Reading mutations in a minibinder against a Sphingobacterium RCK C-terminal domain-containing protein

A tyrosine stands out at this site, offering both an aromatic face and a hydroxyl on beta strands otherwise rich in leucine, isoleucine and valine. It belongs to the target, an RCK C-terminal domain-containing protein from Sphingobacterium.

Target sequence: MQLFLDSFELNSNYSIVEADVPERYVGRSIQEIGFREHYDILVLTILKKTERDSLIGKSKIVTTVLRGIPKPDTVLQQGVIIVIYGDNRNIKEFLKL

Starting minibinder, 78 residues: SVEEDLLRRIRDSDGISDQTRRQLLRMKRRVARTGRLDDIVDFYLFLRANVPRSDRRIARAFLRFLFKQGHRILRAQQ

The predicted pose of the binder on its target:
Amino acid sequence: MQLFLDSFELNSNYSIVEADVPERYVGRSIQEIGFREHYDILVLTILKKTERDSLIGKSKIVTTVLRGIPKPDTVLQQGVIIVIYGDNRNIKEFLKL
Amino acid sequence: SVEEDLLRRIRDSDGISDQTRRQLLRMKRRVARTGRLDDIVDFYLFLRANVPRSDRRIARAFLRFLFKQGHRILRAQQ
């Protein structure tokens, strides 16, 4: 099962991945998690999922930027999408794939 | 090179409007000039919003360019 909404493999070793924040990191800050230090990955941005109504009654999920480059004290909340860059093996370790 | 491949794919794309193509080239030039992470993120977000996933080859070329610039920024942040 994939834990990410989208991925852009850049070469055999590196990707940019959009993924739901793993439950174990909800409520922790980017600094506390230590993306660079523990996983050698970079957080590019955070997206918020929002549900929008349509005139025909079907809701759509739209992603919006919560902020540009997140500050270290940014706390990851449930329901956000984290956009990360790094080596494929490190991304898999972070996401527990 | 990665930059030449990106320029070629942007130029040859059938899946994006001329306006979108011009803006992508403008944003790519800004990233190349400044090397700022903010500009890389703006380029990524514009690409994500305006290039259909059905044009995956073009999206991949754009992301390869971002990867090169992002890697330099990571190495420069000491």
């Amino acid at each position: 099962m994939q834990l990410f909404l989208d991925s852009f493999e850049l070469n055999s070793n590196y990707s940019i991945v959009e993924a739901d924040v793993p439950e174990r990191y909800v409520g922790r800050s980017i600094q506390e998690i230590g993306f660079r230090e523990h996983y050698d990955i970079l957080v590019l941005t955070i997206l918020k999922k929002t549900e929008r109504d349509s005139l025909i009654g079907k809701s759509k999920i739209v992603t919006t930027v919560l902020r540009g480059i997140p500050k270290p004290d940014t706390v990851l909340q449930q329901g956000v999408i984290i956009v990360i860059y790094g080596d494929n093996r490190n991304i898999k370790e972070f996401l527990k794939l | 090179s990665v930059e030449e491949d990106l320029l070629r794919r942007i130029r040859d794309s059938d899946g994006i409007s001329d306006q979108t193509r011009r803006q992508l080239l403008r944003m790519k030039r800004r990233v190349a000039r400044t090397g700022r992470l903010d500009d890389i993120v703006d380029f990524y977000l514009f690409l994500r919003a305006n290039v259909p996933r059905s044009d995956r080859r073009i999206a991949r070329a754009f992301l390869r360019f971002l990867f090169k610039q992002g890697h330099r920024i990571l190495r420069a942040q000491q």

Every structure and every verdict on binding here comes from computation rather than experiment.

The binder docks mainly through helices 3 and 4. Helix 3 covers the target's Ile16, Glu18, Leu44 and Ile69, while helix 4 runs from the target's Phe8 and Leu10 to Leu42 and that tyrosine, Tyr85. Each mutant is compared with the parent, meaning the best design up to that point, and all mutations are in the binder.

With R64E in helix 4, the mutant is predicted to match the parent as a binder. Arg64 only grazes the target's Leu10, and the glutamate rests against it more fully. Since reversing the charge makes so little difference, charge probably matters little here. Arg64 stays.

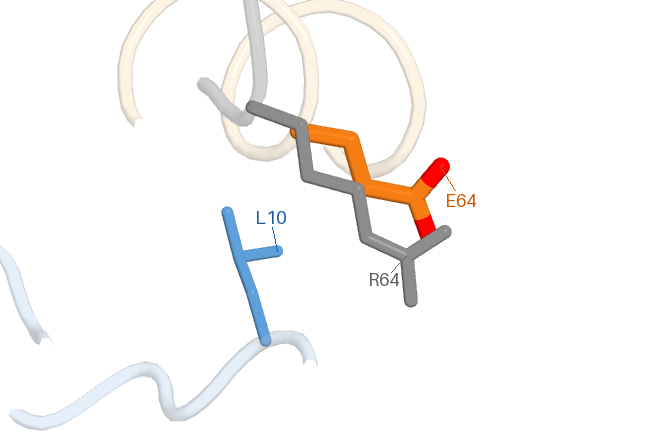
R64E beside the target's Leu10, with the old side chain in gray, the new one in orange and the target in blue. Throughout, dashed lines are the polar contacts of just the one model drawn; the text goes by what most predictions agree on, which may be fewer bonds.

Predicted engagement of the target wanes with R48Q in helix 3. Arg48 lies against the target's Glu18, forms a salt bridge with it and hydrogen bonds to the target's Thr63. Glutamine is shorter and neutral, so losing the charge pair is a likely cause, though the mutant cannot be placed reliably. The parent keeps Arg48.

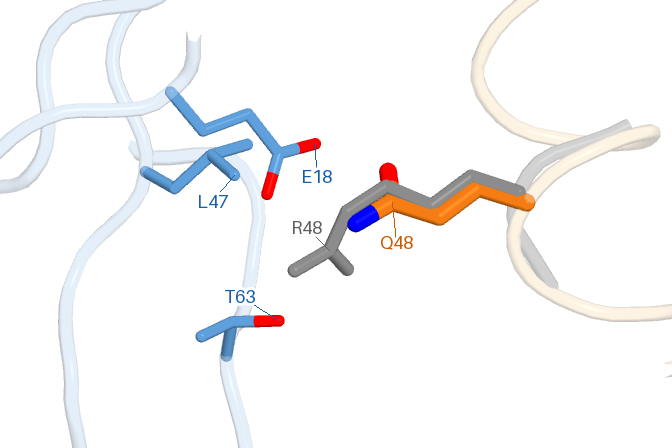
R48Q laid onto the parent's pose, with the target's Glu18, Leu47 and Thr63.

Relative to the parent, the loop mutation R53P keeps predicted affinity at baseline. Arg53 forms a salt bridge with the target's Asp6, whereas proline merely brushes the target's Phe4. That bridge appears dispensable, as charge pairs on flexible loops often are, but proline brings no gain and is not kept.

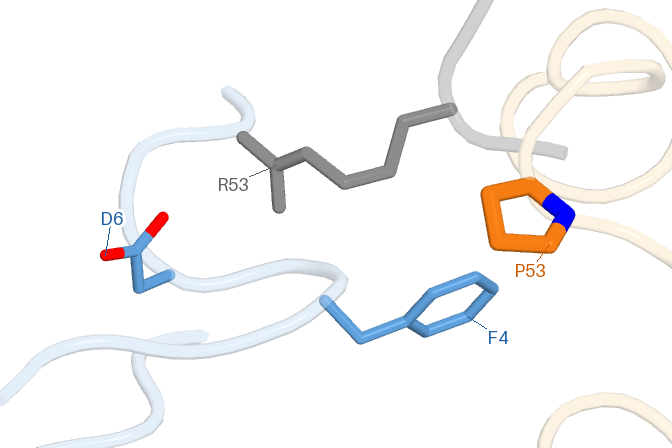
R53P with the target's Phe4 and Asp6.

If R48Y is introduced, binding is expected to weaken. Tyrosine has bulk and can donate a hydrogen bond, but it has no positive charge for the target's Glu18. Its own contacts are uncertain, so it is only an inference that these features cannot replace the salt bridge. The mutation is dropped.

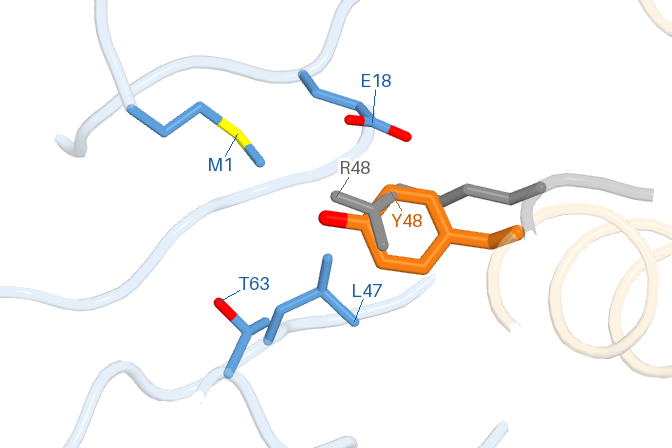
R48Y with the target's Met1, Glu18, Leu47 and Thr63.

Following R53K, the modelled complex is about equally stable. Lysine keeps the charge yet gives up the bridge to the target's Asp6 and only skims its Gln2. The binder shifts, so that its Ala59 gains the target's Phe4 and its Leu63 trades the target's Leu10 for Leu5. These exchanges yield no net benefit, and the parent stands.

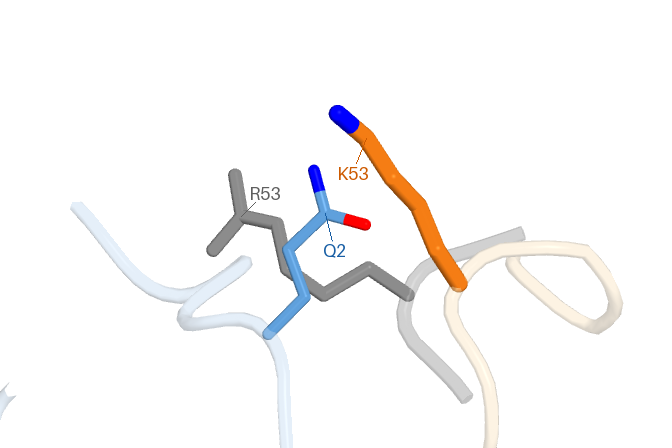
R53K near the target's Gln2, with the parent laid onto the new pose.

With A59R in helix 4, the mutant is predicted to outperform the parent. Alanine sits against the target's Phe8, while arginine, in a shifted pose, lies along the target's Phe4 and Leu5. The binder's Tyr44 also reaches Phe4, its Leu63 moves from the target's Leu10 to Leu5, and its Arg53 loses the bridge to the target's Asp6. The new arginine forms no salt bridge, so the benefit may come from its long hydrocarbon stem or from the repositioning as a whole. A59R is carried forward.

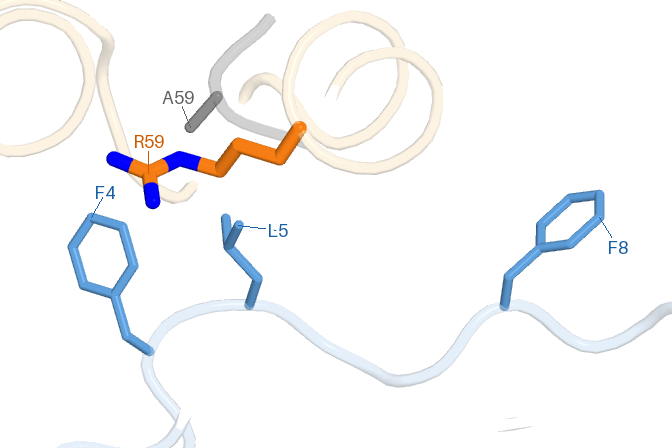
A59R with the target's Phe4, Leu5 and Phe8.

Computed engagement is essentially unchanged by Q77M in the binder's tail. Glutamine makes glancing contact with the target's Arg36 and Leu42, and methionine settles on its Ile69 instead. The binder's Val41 and Arg53 gain some packing, while its Arg48 loses the hydrogen bond to the target's Thr63. Gains and losses may cancel, and Gln77 stays.

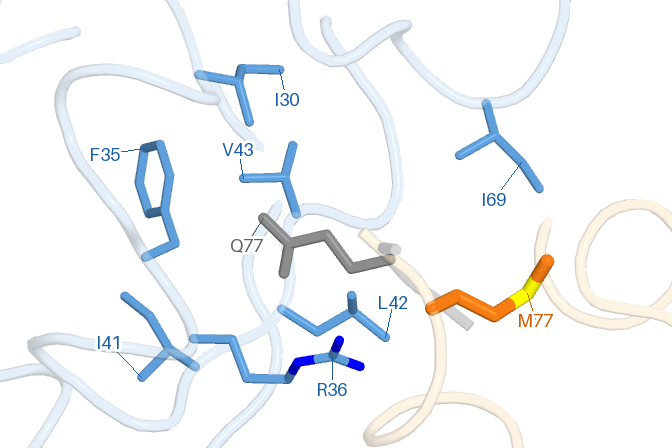
Q77M with nearby target residues, including Arg36, Leu42 and Ile69.

Taking the parent as the baseline, L63M in helix 4 leaves predicted affinity about where it is. Leucine already touches the target's Leu5, Ser15 and Ile16, and methionine keeps these and adds Leu10. The extra reach may be offset by the cost of ordering a more flexible side chain. Leu63 is retained.

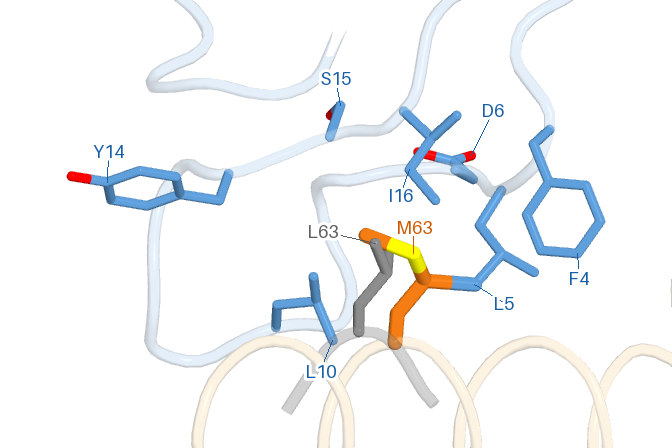
L63M with nearby target residues, including Leu5, Leu10, Ser15 and Ile16.

If R56M is made in helix 4, binding is expected to stay about the same. Arg56 pairs with the target's Asp6, while methionine hardly reaches the neighbouring Ser7. As at binder position 53, a salt bridge to Asp6 seems to be worth little. The parent is unchanged.

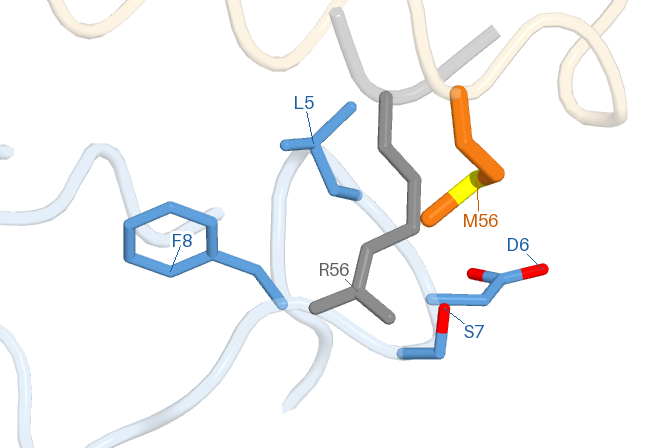
R56M with the target's Leu5, Asp6, Ser7 and Phe8.

Following R48E, the complex is predicted to be far less stable. The arginine that pairs with the target's Glu18 becomes an acid itself. No trustworthy pose emerges, but turning attraction into repulsion would plausibly cost more than simply removing the charge. Arg48 remains.

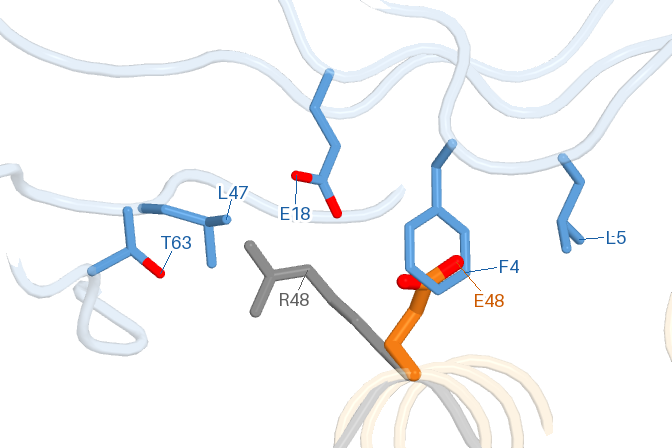
R48E laid onto the parent's pose, with target residues including Glu18, Leu47 and Thr63.

If L45Q goes ahead in helix 3, the parent is predicted to be the better binder. Leu45 rests on the target's Val65, a simple hydrophobic pairing. The mutant's placement is unresolved, but a polar amide probably suits that valine poorly, since it would shed water without gaining a partner. Leu45 stays.

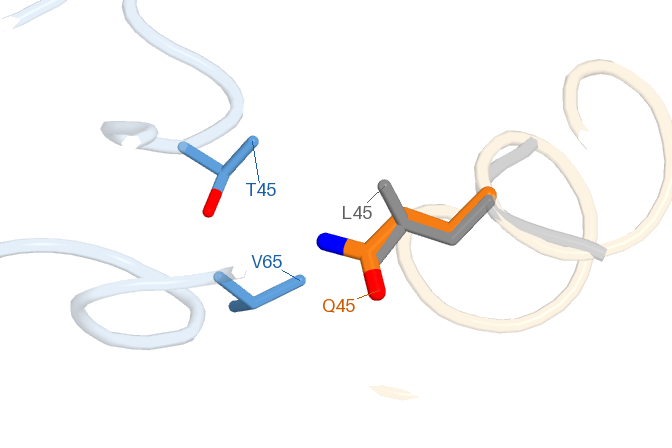
L45Q laid onto the parent's pose, with the target's Thr45 and Val65.

Modelled engagement falls sharply with R48H. Histidine is short and mostly uncharged at neutral pH, so it is unlikely to reproduce arginine's links to the target's Glu18 and Thr63. Without a dependable pose, the contacts cannot explain why the loss is larger than for glutamine or tyrosine. The mutation is discarded.

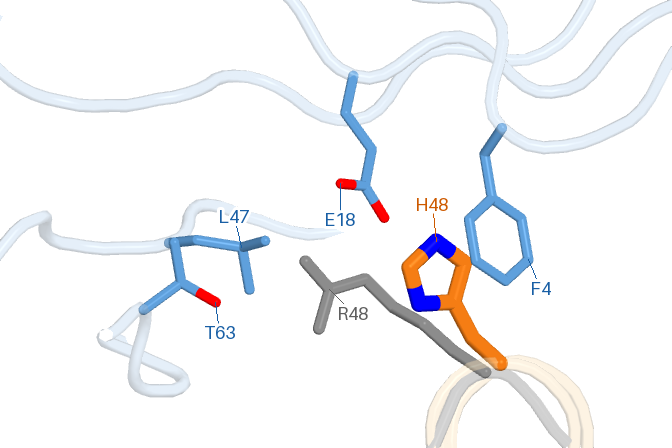
R48H laid onto the parent's pose, with the target's Phe4, Glu18, Leu47 and Thr63.

Compared with the parent, F67Q in helix 4 raises predicted affinity. Here Phe67 lies against the target's Ser12 and Tyr14. Glutamine still touches Tyr14 and adds hydrogen bonds to its backbone and to Ser12. Elsewhere, the binder's Leu66 gains a backbone hydrogen bond with the target's Tyr85, and its Arg53 regains the bridge to the target's Asp6. In this pose the amide probably satisfies polar groups that a phenyl ring can only cover. F67Q joins A59R in the parent.

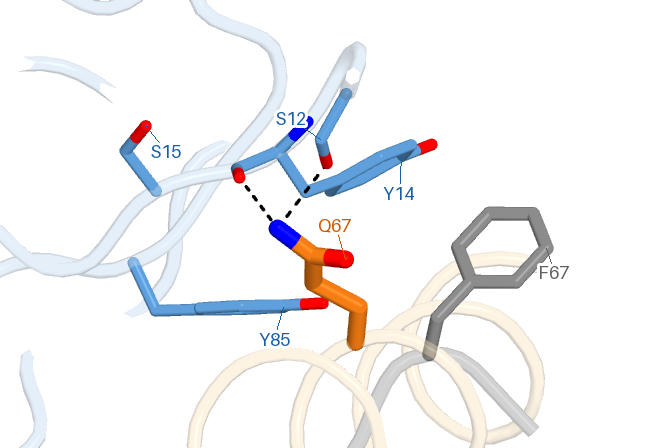
F67Q with the target's Ser12, Tyr14, Ser15 and Tyr85.

If G70L is introduced into helix 4, binding is expected to improve greatly. Glycine scarcely meets the target's Tyr85, whereas leucine nestles among its Ile16, Leu42, Leu44 and Tyr85. The pose shifts, bringing the binder's Gln67 onto the target's Ile16 and letting the binder's His71 both touch and hydrogen bond to Tyr85. In exchange, the binder's Asp38 leaves the target's Ile69, and its Tyr44 leaves the target's Phe4 and Ile16. Filling a vacant hydrophobic patch is the likeliest explanation, and leucine also favors a helix much more than glycine does. G70L is carried forward.

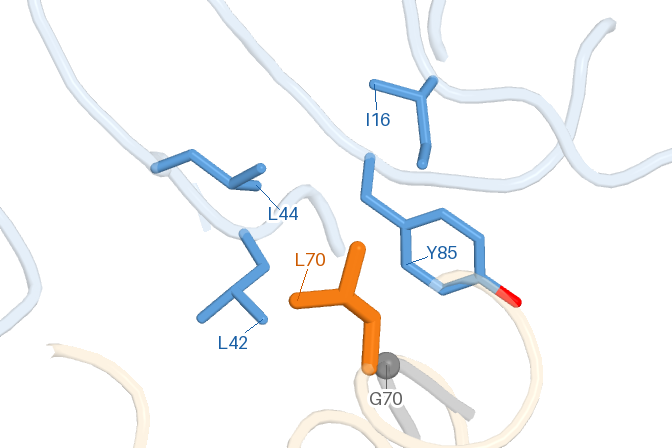
G70L with the target's Ile16, Leu42, Leu44 and Tyr85, and the parent laid onto the new pose.

Following Q67F, which restores the starting residue, the modelled complex is about as stable as before. In the current parent, Gln67 rests on the target's Ile16 and Tyr85 without its earlier hydrogen bonds. Phenylalanine keeps those partners and adds the target's Leu10, Tyr14 and Ser15. As the pose moves, the binder's Tyr44, Leu63 and Leu74 gain packing, but its His71 lets go of the target's Tyr85 and its Leu37 leaves the target's Leu42. Glutamine's earlier advantage thus seems to depend on its surroundings. Gln67 stays.

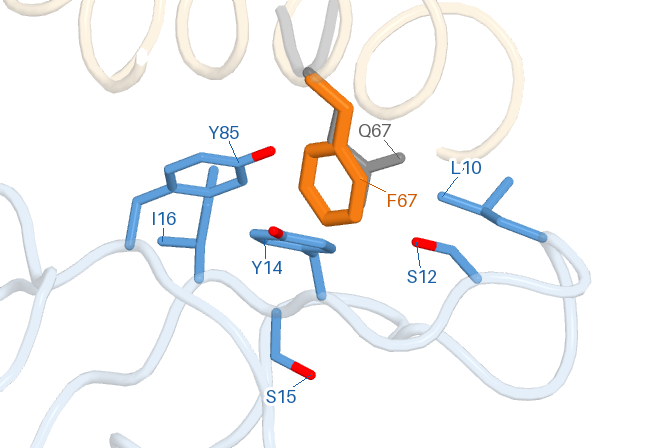
Q67F with target residues including Leu10, Tyr14, Ile16 and Tyr85, and the parent laid onto the new pose.

With L74F in helix 4, the mutant is predicted to bind less well than the parent. Leu74 contacts the target's Tyr14, Arg36, Asp40 and Tyr85 and makes a backbone hydrogen bond with Arg36. Phenylalanine keeps the packing and adds the target's Leu42, but loses that hydrogen bond. Although the binder's Tyr44 regains the target's Ile16, its His71 and Ile73 stop packing against the target's Tyr85 and Leu42 respectively, and its Arg75 loses a salt bridge to the target's Asp40. The larger ring probably displaces its neighbours, and Leu74 is kept.

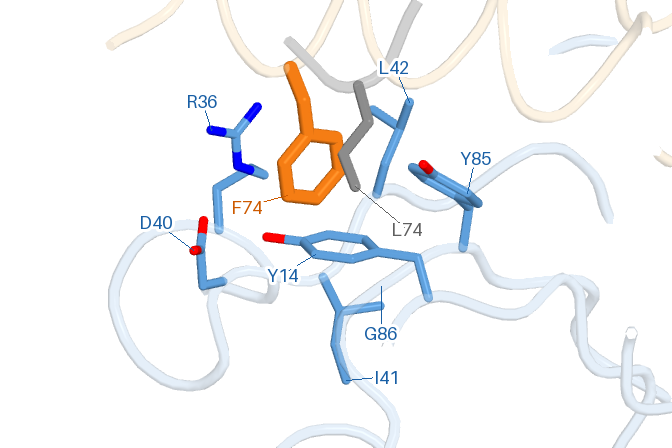
L74F with target residues including Tyr14, Arg36, Asp40, Leu42 and Tyr85.

The best design overall carries A59R, F67Q and G70L. It is predicted to bind far better than the start, and its interface is modelled with confidence.

Final sequence: SVEEDLLRRIRDSDGISDQTRRQLLRMKRRVARTGRLDDIVDFYLFLRANVPRSDRRIRRAFLRFLQKQLHRILRAQQ

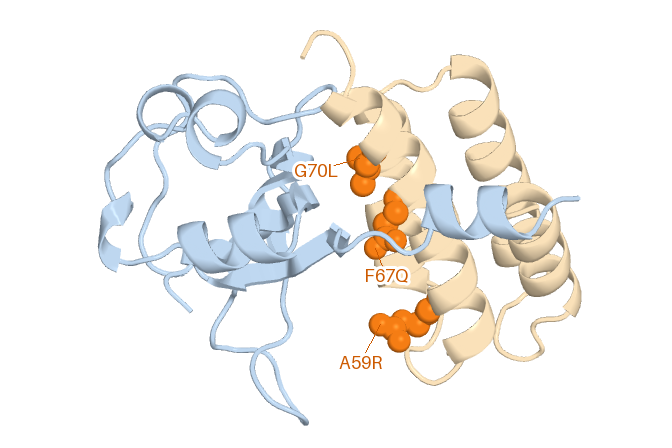
The whole final complex, with the target in pale blue, the binder in pale orange and the side chains that differ from the start as orange spheres.

For this target, the predictions favor a filled hydrophobic centre with specific polar contacts around it. On binder helix 4, that means leucine rather than glycine at 70, covering the target's Ile16, Leu42, Leu44 and Tyr85, and leucine rather than phenylalanine at 74. On helix 3, they favor arginine at 48 opposite the target's Glu18. The final model also uses the binder's Leu37, Val41 and Ile73 for nonpolar packing, Tyr44 and His71 for both packing and hydrogen bonds, and Arg75 and Gln78 to hold the target's Asp40, although no mutant tests these.

Other preferences are less firm. Arginine over alanine at binder position 59 and leucine over glutamine at 45 are favored in earlier poses, though neither is among the final model's main contacts. Once Leu70 is present, position 67 takes glutamine or phenylalanine about equally. The substitutions tried at 53, 56, 63, 64 and 77 make little predicted difference. Above all, the predictions argue against replacing the binder's Arg48, especially with glutamate or histidine, and against leaving position 70 without a side chain.